# A minibinder for the single-stranded DNA-binding protein of Intestinibaculum porci

Target sequence: MNSVQLIGNIATDLTLSKTQNGKDVVRFLLAVNFRDHADFIPVEAWNNLALNVHQYCQKGSKIAVVGYLHQYNTMEEEKRHLHIRVVAMQVDFLSPHVNDILDDEWSDEAEE

Starting binder: NNGEEEEEEEYEERLEELMESLMHNFVVELKESEQPEEELNFTMSALKVLLEKAKSPRFKRFARRMIEKAKRIFEREMRERAQ

Every structure and outcome here is a computed prediction, and no affinity has been measured.

## Helix 2 at the target's T12–D13 loop

The first variant is S45F. The binder's S45, on helix 2, rests against the target's T12 and D13 and hydrogen-bonds to the D13 backbone. The model expects binding to fall sharply, and it cannot place the variant reliably. Phenylalanine has no hydroxyl for that bond and is probably too large for the space, so the starting design stays.

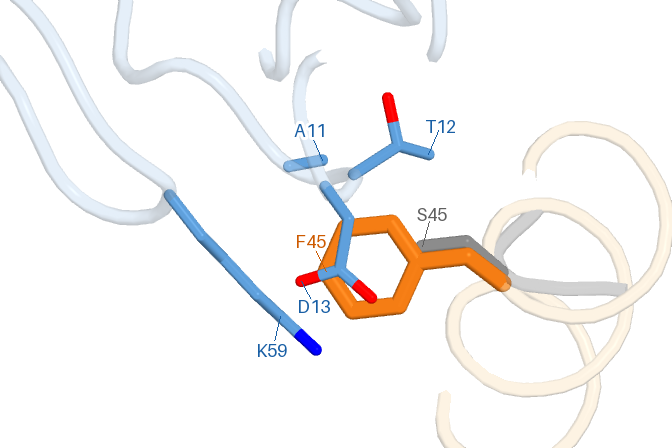
S45F laid onto the earlier design's pose, with the old side chain gray, the new one orange and the target's A11, T12, D13 and K59 blue. Dashes in these pictures mark polar contacts in a single prediction; the text counts only contacts that most of the models share.

## Around the target's H37, F40 and H83

In S21L/K53M, the binder's S21 on helix 1 starts out hydrogen-bonded to the target's H83, and K53 on helix 2 lies against the target's F40. This variant is expected to bind much less tightly. Both new side chains keep those neighbors, but the serine's bond is gone and contacts shift along helix 1. Losing that bond may matter, though the two swaps cannot be separated.

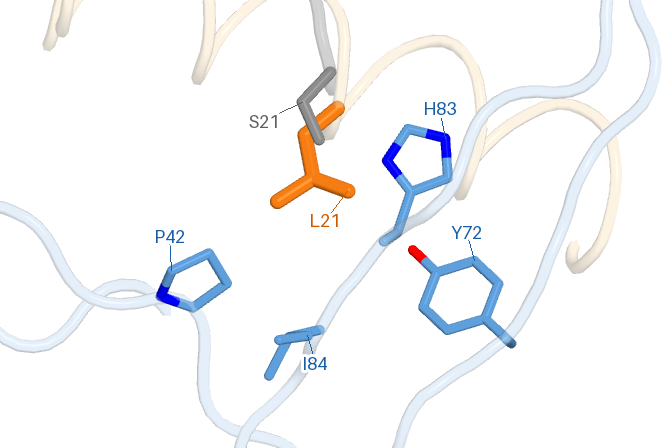
S21L with the target's P42, Y72, H83 and I84.

Y11L replaces a helix 1 tyrosine that leans on the target's H37 and hydrogen-bonds to its A38 backbone. It is predicted to make a far poorer binder, with no dependable docking position. Leucine offers neither a ring nor a hydroxyl, and the site probably uses both.

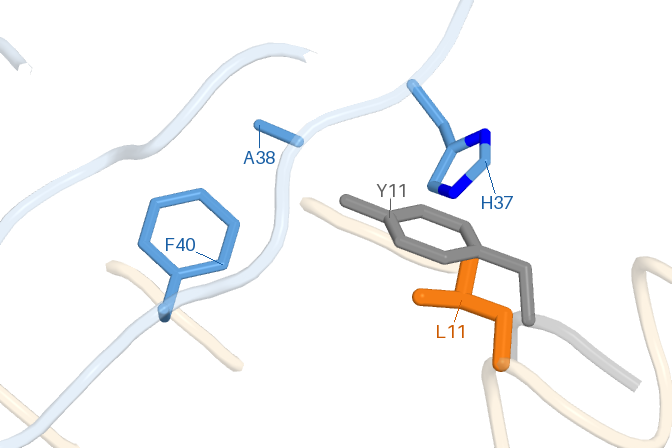
Y11L near the target's H37, A38 and F40.

Y11Q/V27F swaps the same tyrosine along with V27, a helix 1 residue that only grazes the target's E76. The predicted verdict is greatly reduced binding, and again the placement is uncertain. Glutamine can donate a hydrogen bond but may lack the tyrosine's reach and flat face. V27F could also contribute.

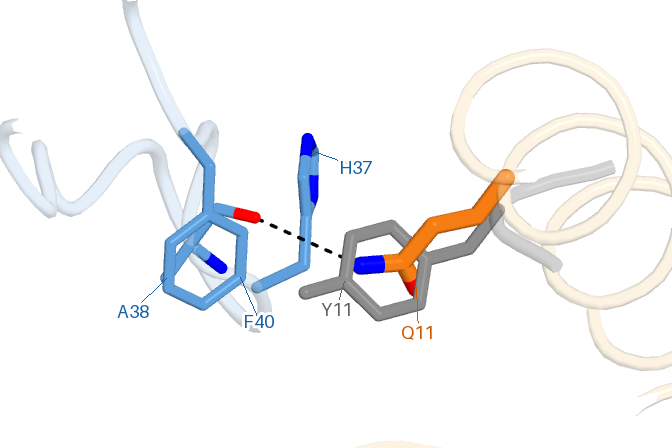
Y11Q with the target's H37, A38 and F40.

K53E reverses the charge of the binder lysine lying against the target's F40. Modelled binding is severely impaired. The glutamate still meets F40, while the binder's S45 loses its packing against the target's D13. A carboxylate may be unwelcome beside the aromatic ring, although the contacts hardly explain so large a loss.

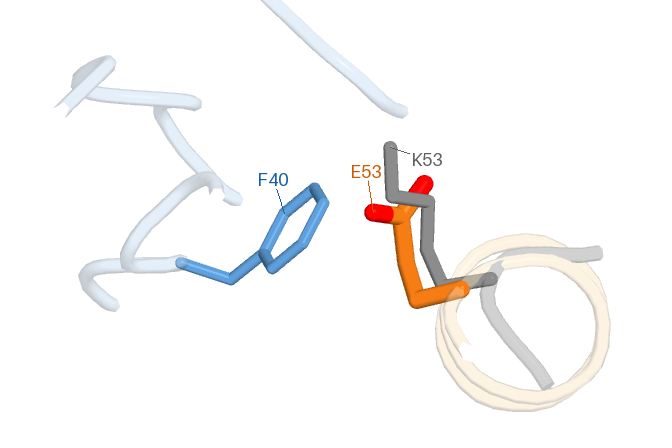
K53E beside the target's F40.

## The connecting loop and its flanking helices

In E32L/Q35W, the binder's E32, at the end of helix 1, bonds through its backbone to the target's Q20. Q35, in the loop between the helices, touches the target's S17 and hydrogen-bonds to its K18 backbone. The model expects binding to drop steeply. L32 keeps a backbone bond, and W35 spreads over the target's L16, S17 and K18 without the hydrogen bond. The binder's H24 also loses its bond to the target's E76. Extra bulk may be a poor trade for polar pairing, though neither swap is tested alone.

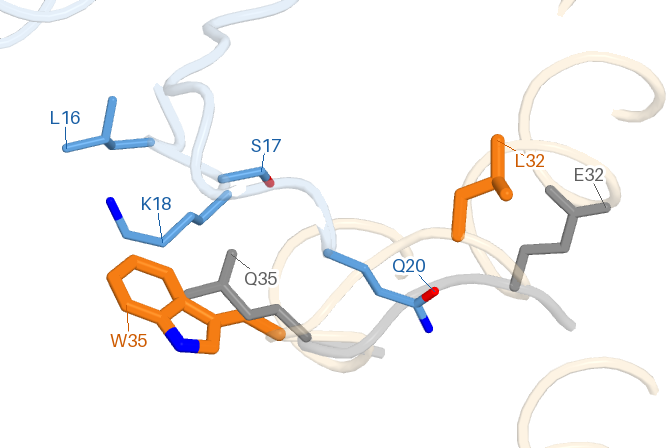
Q35W and E32L with the target's L16, S17, K18 and Q20.

H24R/F42Y changes both helices. The binder's H24 lies against the target's H81 and H83 and hydrogen-bonds to its E76 and H81, while the binder's F42 covers the target's R27 and F28. The variant is expected to bind more tightly and becomes the best design so far. R24 and Y42 keep the packing, the histidine's hydrogen bonds disappear, and the binder's E38 now reaches the target's S17. Arginine may suit the nearby acid and tyrosine preserves the ring, but the credit belongs to the pair.

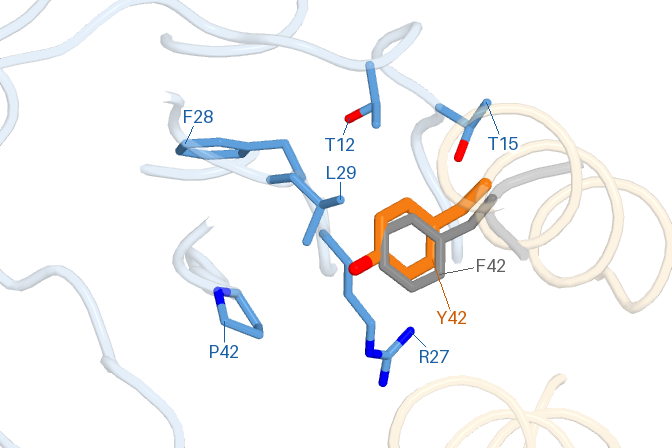
F42Y with the target's T12, T15, R27, F28, L29 and P42.

E34P alters a binder loop residue that lies along the target's T19 and Q20 and pairs backbone to backbone with its K18. It is predicted to leave binding about unchanged and is not kept. Proline retains the packing, but the backbone bond goes, as does the contact between the binder's E38 and the target's S17. That bond appears dispensable, or proline's rigidity may make up for it.

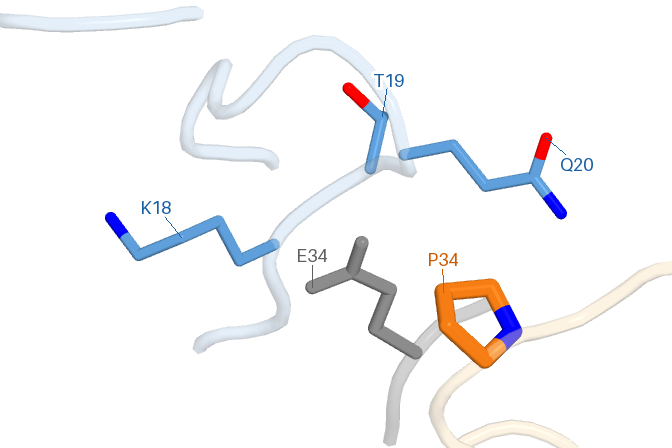
E34P along the target's K18, T19 and Q20.

L18K puts a charge on helix 1, where the binder's leucine just brushes the target's F40 and P42. The computed verdict is sharply reduced binding. The lysine touches F40 and even hydrogen-bonds to its backbone. The cost of partly burying a charge on a nonpolar patch probably outweighs the new bond.

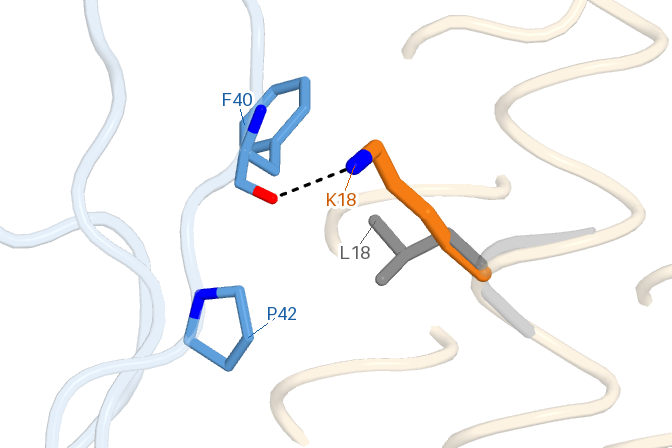
L18K by the target's F40 and P42.

E29F replaces a helix 1 glutamate that sits against the target's R27 and forms salt bridges with both its R27 and R85. Predicted binding is improved, and the swap joins H24R/F42Y in the best design so far. The phenylalanine lies against R27, and the binder's N25 gains packing against the target's Y72. Exposed salt bridges often contribute little, and an aromatic face on an arginine may be worth more.

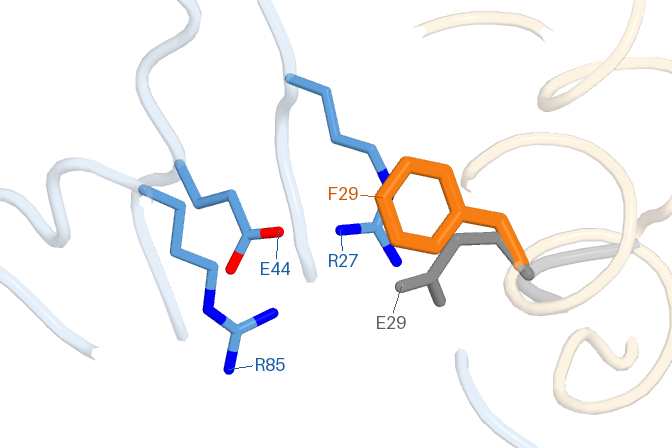
E29F with the target's R27, E44 and R85.

## The target's R27 to P42 surface

L18A shortens the binder leucine, which in the current model sits on the target's F40 and P42. The model expects a large fall in binding. Alanine makes no lasting contact, and the binder's S21 loses its bond to the target's H83 as other contacts rearrange. The leucine probably fills a space that helps seat helix 1.

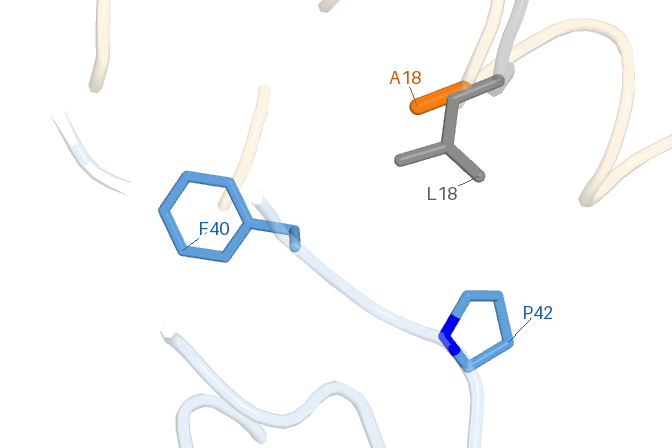
L18A next to the target's F40 and P42.

L18F/S33N enlarges that leucine and replaces the binder's loop residue S33, which hydrogen-bonds to the target's S17. The variant is expected to bind far less tightly, and no convincing arrangement emerges. Position 18 may be too snug for a ring, though S33N could share the responsibility.

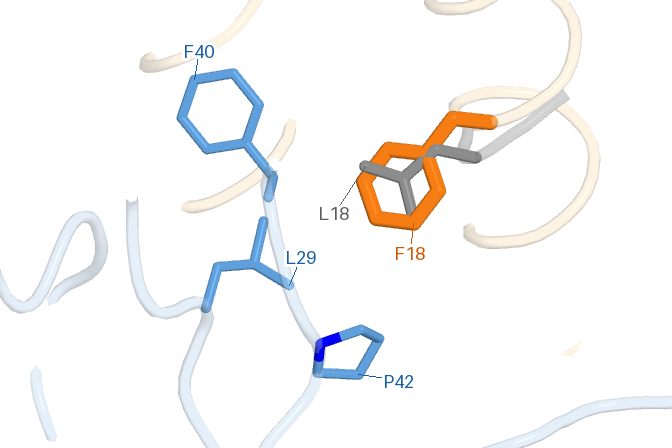
L18F with the target's L29, F40 and P42.

Y42R exchanges the binder ring covering the target's R27 and F28 for arginine. Against the best design so far, it is predicted to make a much poorer binder, whose position on the target is unresolved. Losing the ring and putting a positive charge beside R27 are both plausible causes.

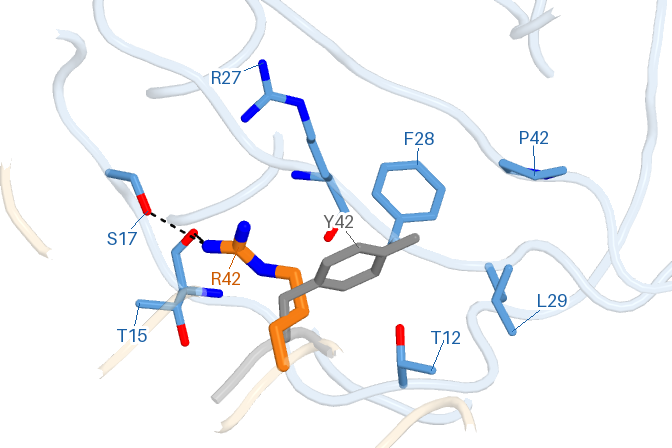
Y42R among the target's T12, T15, S17, R27, F28, L29 and P42.

Y11K returns to the binder tyrosine that meets the target's H37 and A38. The predicted verdict is reduced binding. Lysine finds no consistent partner, and the binder's E8 also loses its hydrogen bond to H37. As with leucine and glutamine, the likely problem is the missing ring and its well-placed hydroxyl.

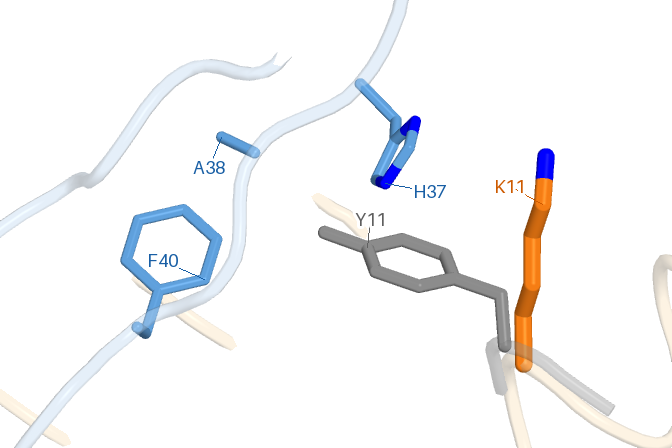
Y11K near the target's H37, A38 and F40.

## The target's T15 to Q20 stretch and the Y72 patch

Q35D shortens the binder loop residue that hydrogen-bonds to the target's K18 backbone. Modelled binding is essentially preserved, and the swap is not carried forward. Aspartate keeps a bond to that backbone and touches the target's S17, while the binder's S33 loses its bond to S17. A smaller polar side chain seems adequate here.

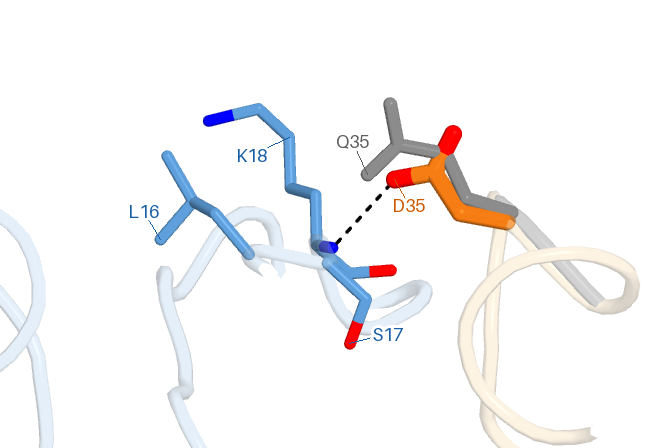
Q35D with the target's L16, S17 and K18.

L22I/E34L changes a helix 1 leucine at the fringe of the target's L29, and the loop glutamate that runs along the target's K18, T19 and Q20 with a backbone bond to K18. The model expects binding to hold about level, so neither swap is kept. Both new residues reproduce the old contacts. Together with E34P, this suggests that position 34 depends little on its side chain.

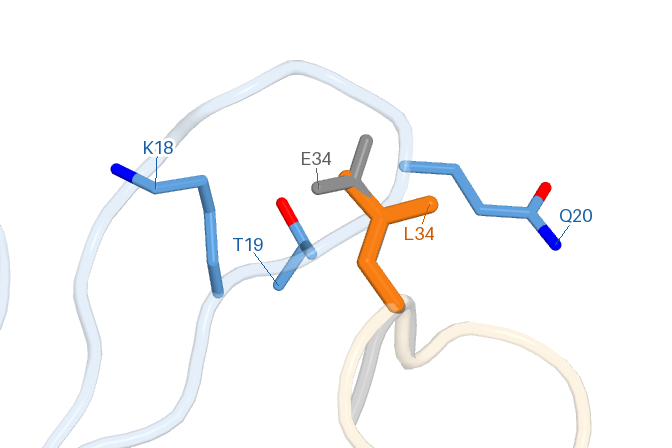
E34L along the target's K18, T19 and Q20.

In N25M/K53Q, the binder's N25 on helix 1 touches and hydrogen-bonds to the target's Y72, and K53 rests on the target's F40. The variant is expected to bind more tightly and becomes the best design so far. M25 gives up the hydrogen bond but stretches across the target's Y72, H83 and R85, while Q53 stays on F40. The binder's R24 gains a salt bridge with the target's E76, and the binder's F29 reaches R85. Methionine's flexible nonpolar chain may fill this patch better, but its share cannot be separated from that of Q53.

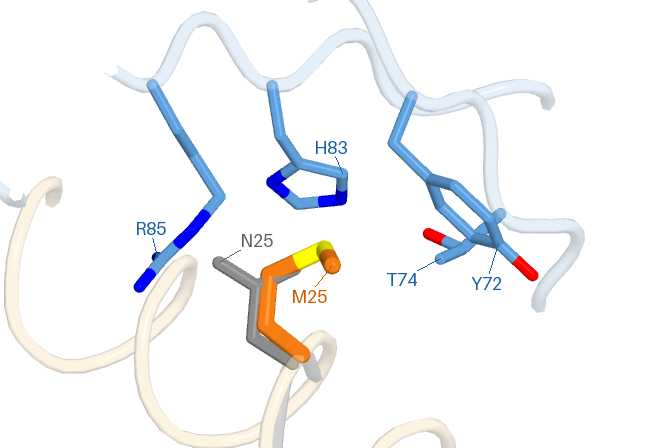
N25M with the target's Y72, T74, H83 and R85.

E32D trims the binder residue whose backbone pairs with that of the target's Q20. It is predicted to leave binding about the same and is not kept. The bond survives, as one would expect of a main-chain interaction.

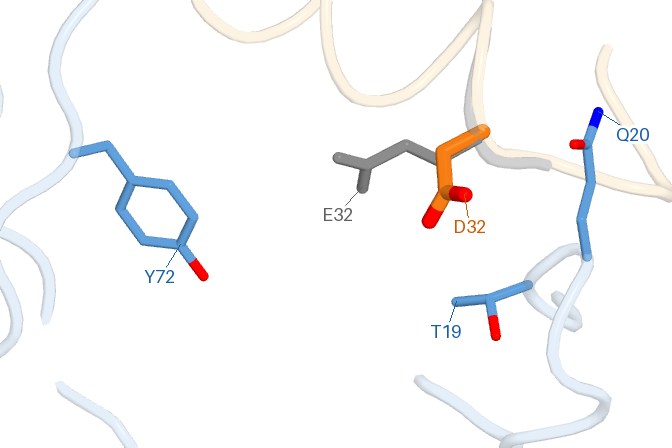
E32D near the target's T19, Q20 and Y72.

E32Y/E38L swaps that residue along with the binder's E38 on helix 2, which touches the target's L16 and S17 and bonds through its backbone to the target's T15. The computed verdict is reduced binding, and the best design so far stands. Y32 keeps the Q20 bond, whereas L38 lies against T15 and S17 without the T15 bond. That loss may matter, but either swap could be responsible.

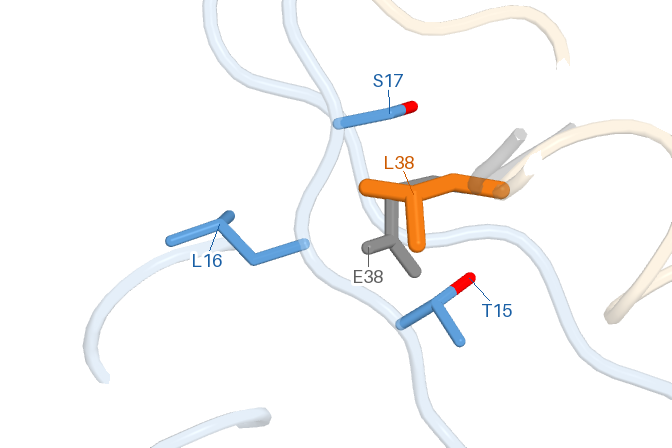
E38L with the target's T15, L16 and S17.

## The interface as a whole

The best design overall carries H24R/N25M/E29F/F42Y/K53Q. It is predicted to bind far better than the starting design, with a confidently modelled interface.

Final binder: NNGEEEEEEEYEERLEELMESLMRMFVVFLKESEQPEEELNYTMSALKVLLEQAKSPRFKRFARRMIEKAKRIFEREMRERAQ

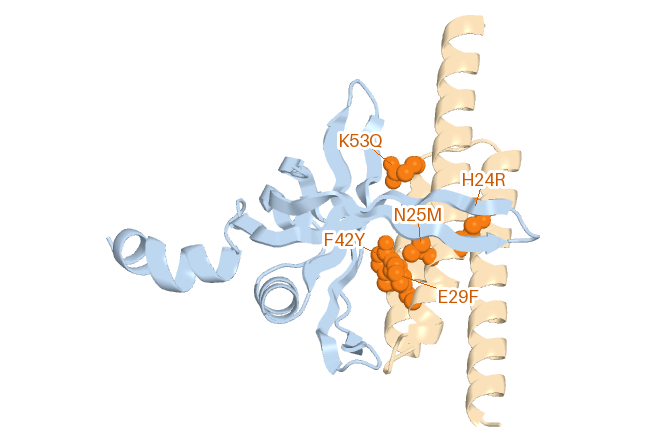
The whole final complex, with the target pale blue, the binder pale orange and the side chains that differ from the start as orange spheres.

On binder helix 1, the predictions favor tyrosine at 11 for the target's H37 and A38, and leucine at 18 for its F40, where both alanine and lysine do badly. They favor phenylalanine over glutamate at 29, against the target's R27 and R85. Arginine at 24 and methionine at 25 appear to suit the target's Y72, E76, H81 and H83, though each arrives with a second swap. Serine at 21 seems worth keeping for its bond to H83.

On helix 2, they favor an aromatic ring at 42 over the target's R27 and F28, and a small serine at 45 beside its D13. Glutamine or lysine serves at 53. The swaps to avoid are arginine at 42, a bulky ring at 45 and glutamate at 53.

Around the binder's loop, the modelled contacts rely largely on backbone hydrogen bonds. Position 34 is permissive, and 32 and 35 each accept aspartate, but the paired swaps to more hydrophobic residues at 32 with 35 or 38 are predicted to weaken binding.